How can a small helical protein grip a loop whose backbone offers polar groups while also covering the nonpolar side chains around it? That is the problem posed by this site on a putative excisionase, where any buried polar group gives up water and needs a new partner. All structures and binding outcomes here come from computation, and none is measured in a laboratory.

Target sequence: MPKPVKVDLEAVEQNPDRASIKYGNKAVVQKMYSITKSSLEKWLALMQDTPQFSSGVIHPTHKIVLIELDVFDEFVRWMDKNRYKKRKGG

Starting 89-residue minibinder: GSKELKKLIKELEKSRGNPKEFLNTLRKIVKALKKMAKSLDSPETKEAKRLAILIINVAKNAIILGVTSKDNLEDIKDAIEDFIDILNQ

Predicted complex (target, then binder):
């Protein structure tokens, strides 16, 4: 497969300051949301398993993980409403 | 190109535990990547250009938010190494 993830380059180029906060890596998101690395990795796994939010976890290469911040914020809000449903369903 | 980035990766590693040096090195990395992305303007280099732009975004966010952790150093180093690997394909 030539590309694991599509990236919207026009959005990044058109709004430099907003593009600067449009994507973050794990370390940036940990600081923005004051969460641990362990918690973030669990949340990203759930995001990838949840079709509504899986587009927000981007793998440009097999080693690099980027997070679309708007989708991540929606995911956090969704988790607050649906806390523990994943465990009940499991 | 990639020779300059390899030097900057070493500088980034040496900045470990020094937030000001880490951020200064990230600024140098952003400048170098912007120059390289500008020259990556053909169908064969489109994938490399996209990755360079993503790394610029990550580095600029780290600069703005002051994210100087060891994990971020390793993540950015890995991203630049992957970029160099794609360039050498």
């Amino acid at each position: 497969m030539p590309k694991p993830v599509k990236v919207d380059l026009e959005a990044v180029e058109q709004n430099p300051d907003r593009a600067s906060i449009k994507y973050g890596n794990k370390a940036v998101v940990q600081k923005m949301y004051s969460i641990t690395k362990s918690s973030l990795e669990k949340w990203l796994a759930l995001m990838q398993d949840t079709p509504q939010f899986s587009s927000g976890v981007i793998h440009p290469t097999h080693k690099i993980v980027l997070i679309e911040l708007d989708v991540f914020d929606e995911f956090v809000r969704w988790m607050d409403k649906n806390r523990y449903k994943k465990r009940k369903g499991g | 190109g990639s020779k300059e980035l390899k030097k900057l990766i070493k500088e980034l590693e040496k900045s470990r535990g020094n937030p000001k040096e880490f951020l200064n090195t990230l600024r140098k990395i952003v400048k170098a990547l912007k120059k390289m992305a500008k020259s990556l303007d053909s169908p064969e280099t489109k994938e490399a250009k996209r990755l360079a732009i993503l790394i610029i975004n990550v580095a600029k966010n780290a600069i703005i938010l002051g994210v100087t952790s060891k994990d971020n150093l390793e993540d950015i180093k890995d991203a630049i190494e992957d970029f160099i690997d794609i360039l050498n394909q």

Each round makes one or more substitutions in the reference, meaning the best design so far.

## Round 1: R50E+A79L

Binder Arg50, in helix 3, rests against target Leu9, and binder Ala79, in helix 4, against target Ile64. What is the predicted verdict on R50E+A79L: tighter, looser, or the same binding?

Looser, so the pair is discarded. The variant has no reliable placement on the target. Either the charge reversal or the added bulk could be responsible.

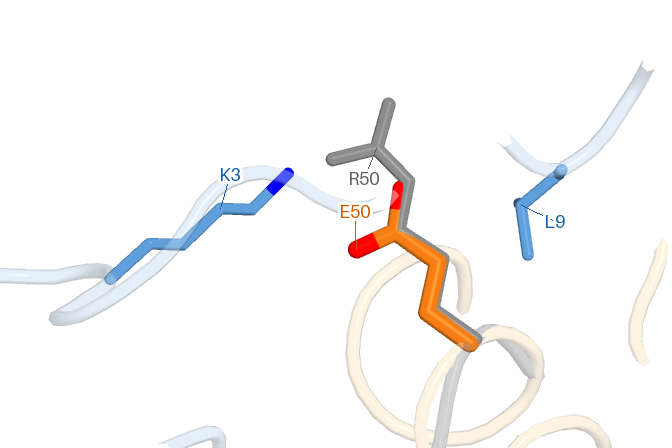
R50E is shown near target Lys3 and Leu9, with the variant laid onto the earlier pose (old side chain gray, new one orange, target residues blue). Throughout, dashed lines are the polar contacts of just the one model drawn; the text goes by what most predictions agree on, which may be fewer bonds.

## Round 2: K60Q

Binder Lys60, in helix 3, only grazes target Pro16 and Ser20. Does predicted binding drop with K60Q?

No, it holds about steady, and the reference stays. Glutamine just brushes Ser20, suggesting that the positive charge contributes little here.

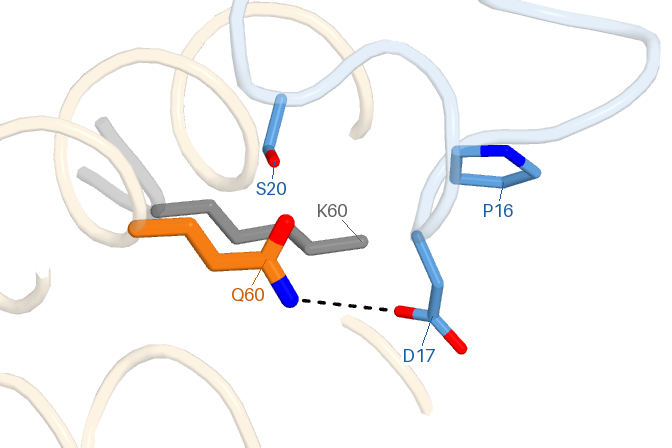
K60Q is shown with target Pro16, Asp17 and Ser20.

## Round 3: N57R

Binder Asn57, in helix 3, lies against Ser20 and Tyr23 of the target loop. Can you tell whether N57R improves the computed affinity?

No, it is about steady, so asparagine remains. Arginine finds no lasting partner. Elsewhere, binder Leu51 gains target Thr61 while binder Ile53 loses target Val12, so gains and losses may cancel.

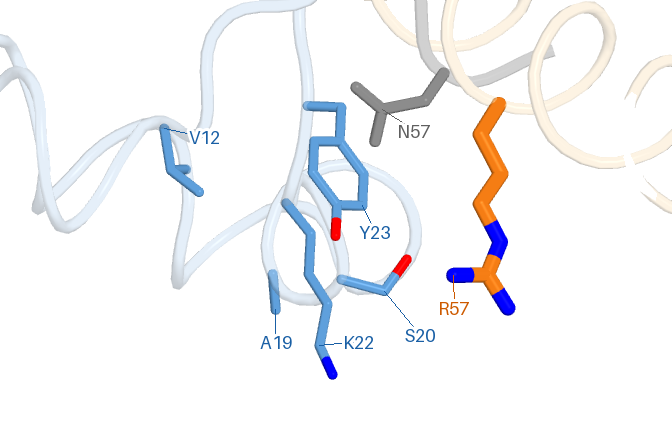
N57R is shown with target Val12, Ala19, Ser20, Lys22 and Tyr23.

## Round 4: D75L

Binder Asp75, in helix 4, skims target Asn25, Lys26 and Ala27. Would ordering D75L be expected to give you a better binder?

No, a worse one, and it is set aside. No dependable bound arrangement emerges. Aspartate may suit these polar surroundings better than leucine, though its faint contacts do not establish that.

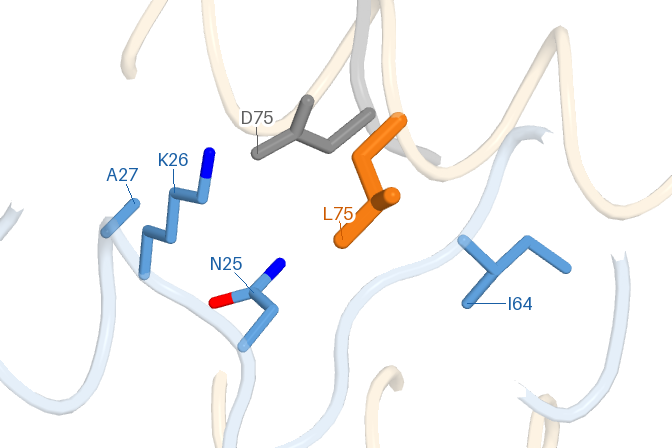
D75L is shown with target Asn25, Lys26, Ala27 and Ile64.

## Round 5: N72F

Binder Asn72, in helix 4, hydrogen-bonds to target Asn25 and touches target Ala27. What happens to predicted affinity when N72F is introduced?

It rises, and N72F enters the reference. Phenylalanine gives up the hydrogen bond but lies across target Asn25, Ala27 and Val28. Covering this largely nonpolar patch with a ring probably outweighs the lost bond.

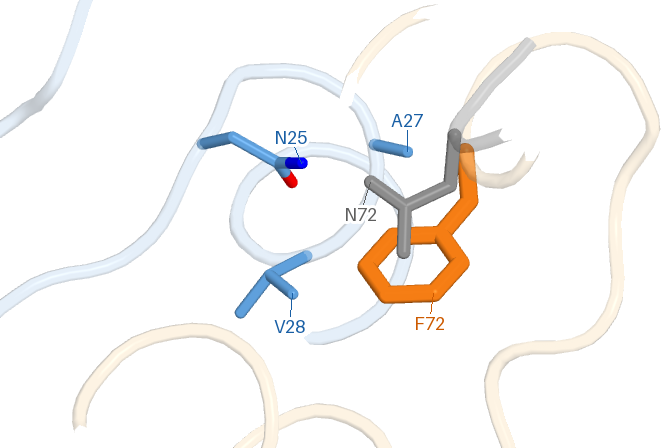
N72F is shown with target Asn25, Ala27 and Val28.

## Round 6: L54I

Binder Leu54, in helix 3, now sits among target Val12, Tyr23, Pro60 and Leu66. Is L54I neutral for modelled binding?

No, it is detrimental and is not kept. Isoleucine retains only Pro60 and Leu66, and binder Ala37 and Lys38 lose their hold on target Pro16 and Asp17. Branching closer to the backbone may keep this side chain from reaching Tyr23.

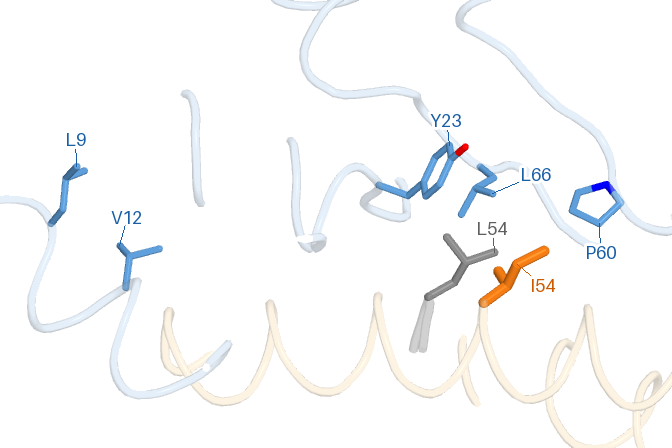
L54I is shown with target Leu9, Val12, Tyr23, Pro60 and Leu66.

## Round 7: V58E+G66R

Binder Val58, in helix 3, contacts target Tyr23, Gly24, Asn25 and Leu66, while binder Gly66, in a loop, grazes target Lys31. What is your verdict on V58E+G66R: tighter, looser, or the same?

Looser, by prediction, so the reference stands. Glu58 hydrogen-bonds to the Asn25 backbone but loses Tyr23, and Arg66 still only grazes Lys31. Binder Asn61 and Asp75 gain bonds to target backbone, while helix 2 loses its contacts. Partly burying a charge may cost more than the new bonds repay, but neither substitution is tested alone.

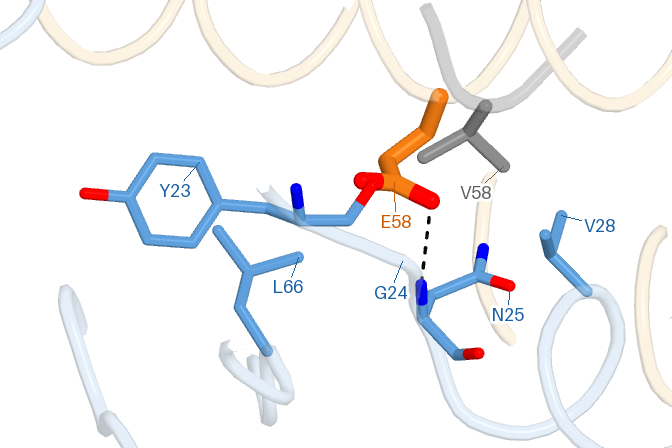
V58E is shown with target Tyr23, Gly24, Asn25, Val28 and Leu66.

## Round 8: L54Q

Binder Leu54 still touches target Val12, Tyr23, Pro60 and Leu66. Judge the L54Q variant: does predicted binding drop?

No, it climbs, and L54Q joins the reference. Glutamine keeps Tyr23 and Leu66. The helix 2 contacts vanish just as with isoleucine, so their loss cannot explain the opposite outcomes. A flexible side chain with a polar tip may simply fit better beside Tyr23.

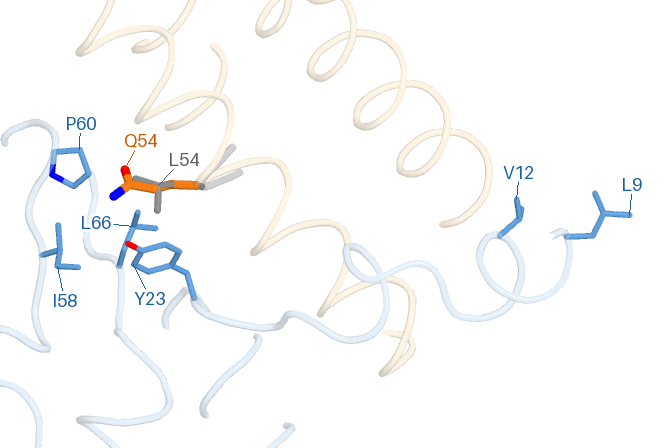
L54Q is shown with target Val12, Tyr23, Pro60, Leu66 and their neighbors.

## Round 9: A62Y

Binder Ala62, in helix 3, lightly touches target Val28. Could you say whether A62Y improves affinity?

No, predicted affinity drops sharply, and alanine stays. The variant cannot be placed with confidence. There is probably too little room here for a tyrosine ring.

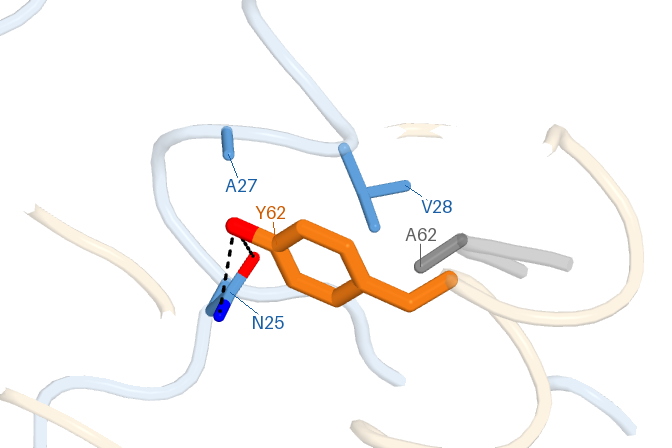
A62Y is shown with target Asn25, Ala27 and Val28.

## Round 10: K38R+N57S

Binder Lys38, in helix 2, currently has no stable target contact. Binder Asn57 touches target Lys22 and Tyr23 and hydrogen-bonds to their backbone. Would ordering K38R+N57S give you a better binder?

Yes, a far better one is predicted, and both substitutions are carried forward. Arg38 forms a salt bridge with target Asp17. Ser57 bonds to the backbone of target Ser20, Lys22 and Tyr23 and nestles against Ile21 and Tyr23. Binder Ala37 and Ile53 also meet target Pro16, with Ile53 reaching target Gln14 too. Small serine may let the loop settle closer while arginine secures its edge, but their shares of the gain cannot be separated.

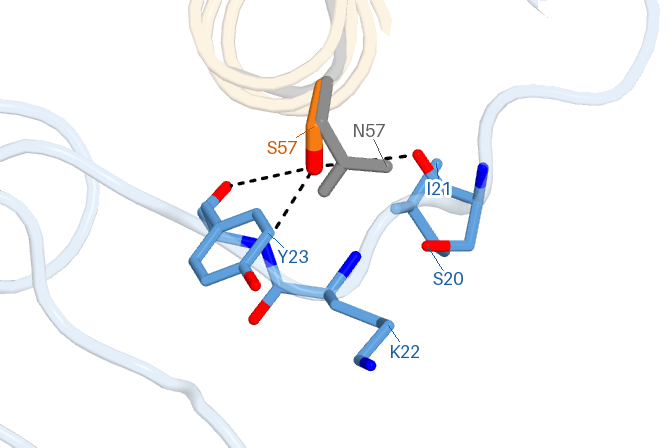
N57S is shown with target Ser20 through Tyr23, the old binder laid onto the new pose.

## Round 11: T45Y

Binder Thr45 sits in a loop and makes no consistent target contact. What happens to computed affinity with T45Y?

It holds about steady, leaving the reference unchanged. Tyrosine finds no partner either, presumably because the position is too far from the target.

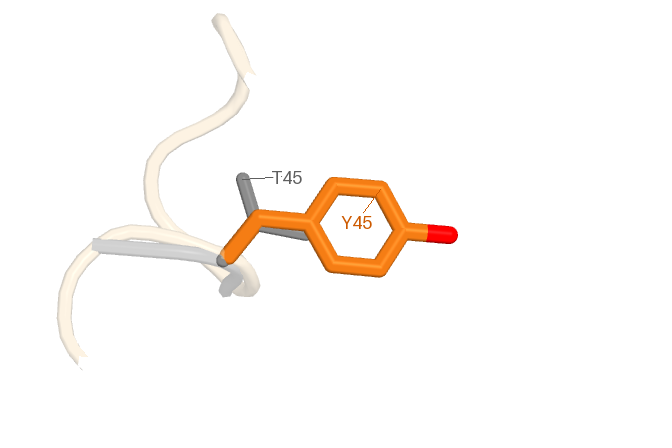
T45Y is shown with no target residue close enough to draw.

## Round 12: K60E+I64M

Binder Lys60 now hydrogen-bonds to the backbone of target Ala19 and leans on target Ile21. Binder Ile64, also in helix 3, has no lasting target contact. Is K60E+I64M a neutral change?

Yes, it is roughly neutral for predicted binding and is not adopted. Glu60 only brushes Ala19, and Met64 remains unengaged. The lysine contacts seem dispensable, unless methionine offsets their loss.

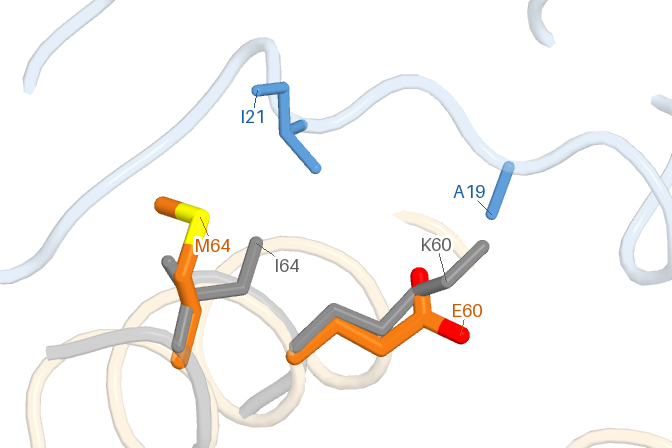
K60E+I64M is shown with target Ala19 and Ile21.

## Round 13: I64M

Binder Ile64, with no steady partner on the target, now changes alone. Is binding with I64M predicted to be tighter, looser, or the same?

About the same, so isoleucine remains. Methionine again makes no stable contact, which argues against hidden compensation in the previous round.

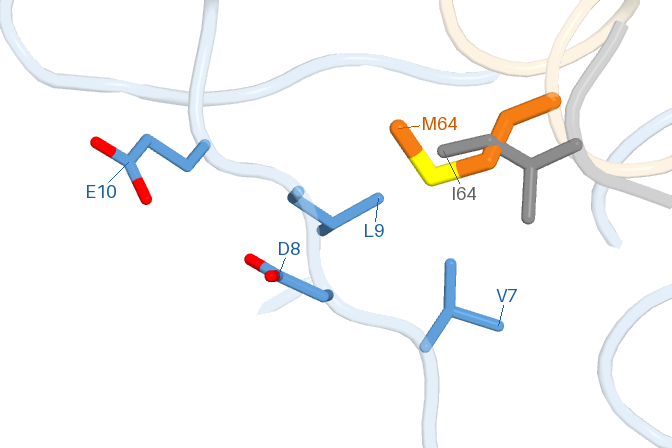
I64M is shown with target Val7, Asp8, Leu9 and Glu10.

## Round 14: K34L+S69M

Binder Lys34, in helix 2, skims target Pro16 and Asp17, and binder Ser69, in a loop, skims target Ala27. Does modelled binding drop with K34L+S69M?

Yes, it drops steeply, and the pair is rejected. No trustworthy complex emerges. Removing a positive charge near Asp17 or crowding Ala27 might be responsible, but such light contacts leave the cause unresolved.

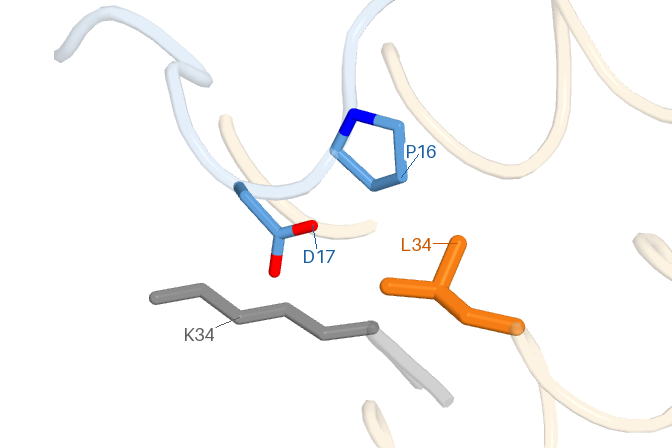
K34L is shown with target Pro16 and Asp17, the variant laid onto the earlier pose.

## Round 15: I53K

Binder Ile53, in helix 3, rests on target Gln14 and Pro16. Can you tell whether I53K improves affinity?

No, predicted affinity is about steady, and the reference stays. Lysine makes no lasting contact, and binder Ala37 and Arg38 let go of target Pro16 and Asp17. The contacts do not explain why these losses cost so little.

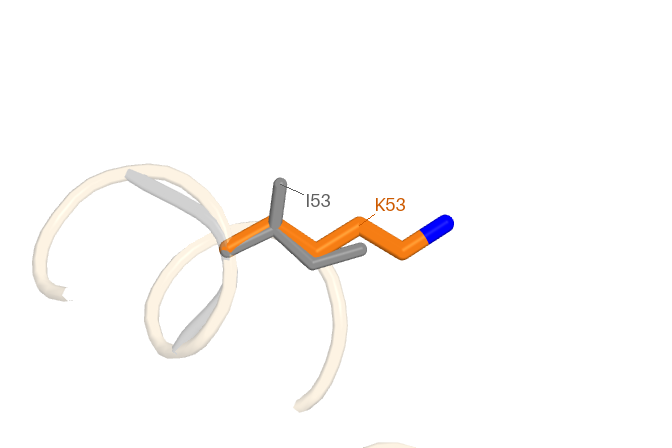
I53K is shown with the old binder laid onto the new pose and no target residue near enough to draw.

## Round 16: K60E

Binder Lys60, which contacts target Ala19 and Ile21, now has its charge reversed alone. Would ordering K60E be expected to give you a better binder?

No, a roughly equivalent one, so lysine stays. Glutamate just reaches Ala19, and binder Ile53 picks up target Glu13. Together with K60Q, this suggests that charge matters little here.

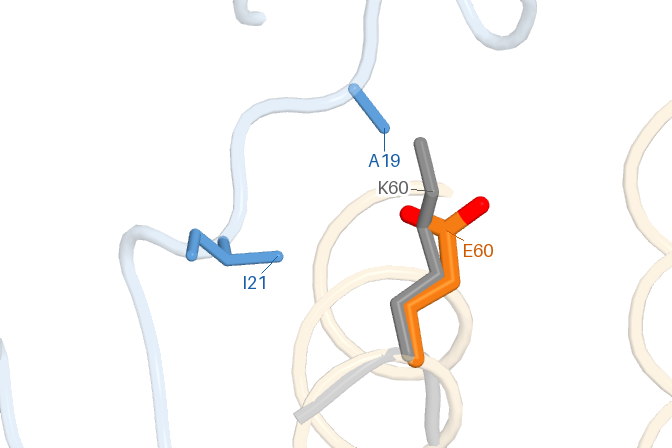
K60E is shown with target Ala19 and Ile21.

## Round 17: K49R

Binder Lys49, in helix 3, lies against target Gln14. What happens to predicted affinity when K49R is introduced?

It hardly moves, and K49R is left out. Arginine only grazes Gln14, while binder Arg38 sits less snugly on target Asp17 but keeps its salt bridge. These peripheral contacts probably contribute little.

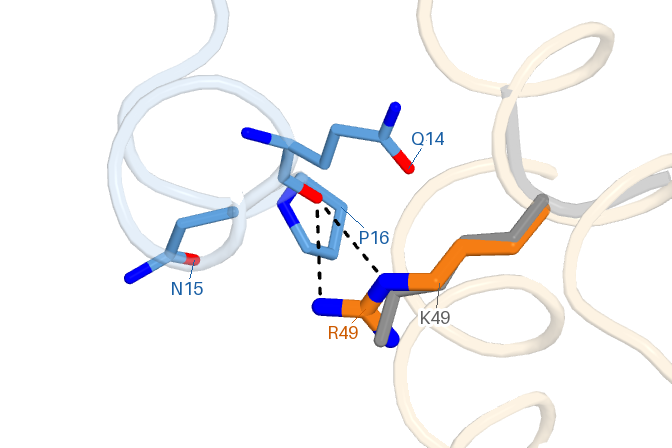
K49R is shown with target Gln14, Asn15 and Pro16.

## Round 18: R50K

Binder Arg50 now forms a salt bridge with target Glu10. Is R50K neutral for computed binding?

Yes, about neutral, and arginine is retained. Lysine keeps the charge without a stable contact, so the bridge itself appears dispensable.

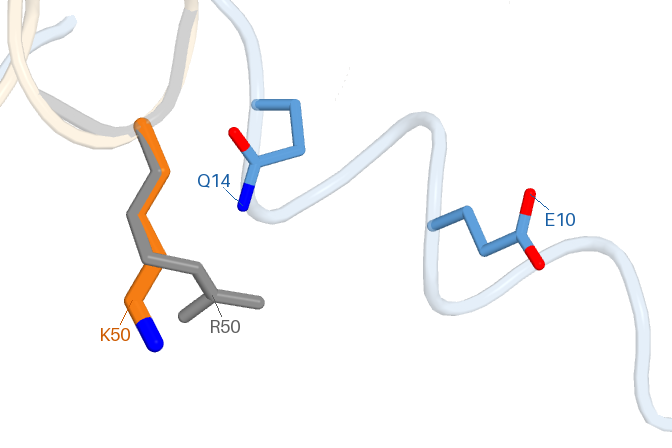
R50K is shown with target Glu10 and Gln14.

## What the predictions favor

The best design overall carries K38R+L54Q+N57S+N72F and is predicted to bind far better than the start.

Final sequence: GSKELKKLIKELEKSRGNPKEFLNTLRKIVKALKKMARSLDSPETKEAKRLAIQIISVAKNAIILGVTSKDFLEDIKDAIEDFIDILNQ

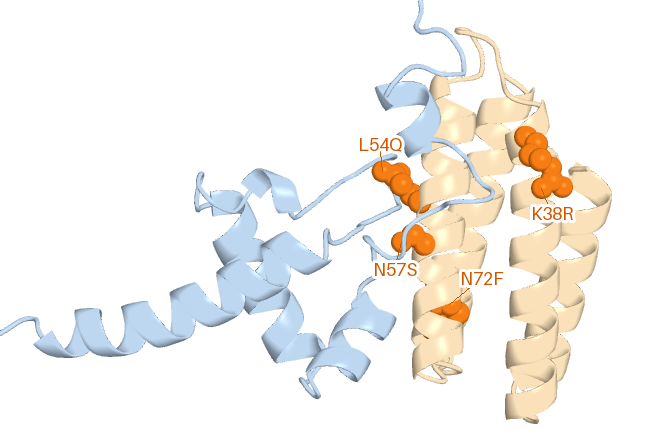
The whole final complex is shown with the target pale blue, the binder pale orange, and side chains that differ from the start as orange spheres.

The predictions favor compact polar side chains on helix 3 facing the backbone of the target loop from Ser20 to Tyr23. Binder Ser57 and Asn61 supply those hydrogen bonds, with Gln54 and Val58 against target Tyr23. Nearby, an aromatic ring at binder position 72 covers target Ala27 and Val28. Binder Arg38 pairs with target Asp17, though its benefit is seen only together with Ser57. Binder positions 45, 49, 53, 60 and 64 tolerate the substitutions tried, and position 50 accepts lysine.

On the binder, the predictions argue against a bulky ring at 62, isoleucine at 54 and leucine in place of Asp75. They also disfavor R50E+A79L, V58E+G66R and especially K34L+S69M, each judged only as a pair.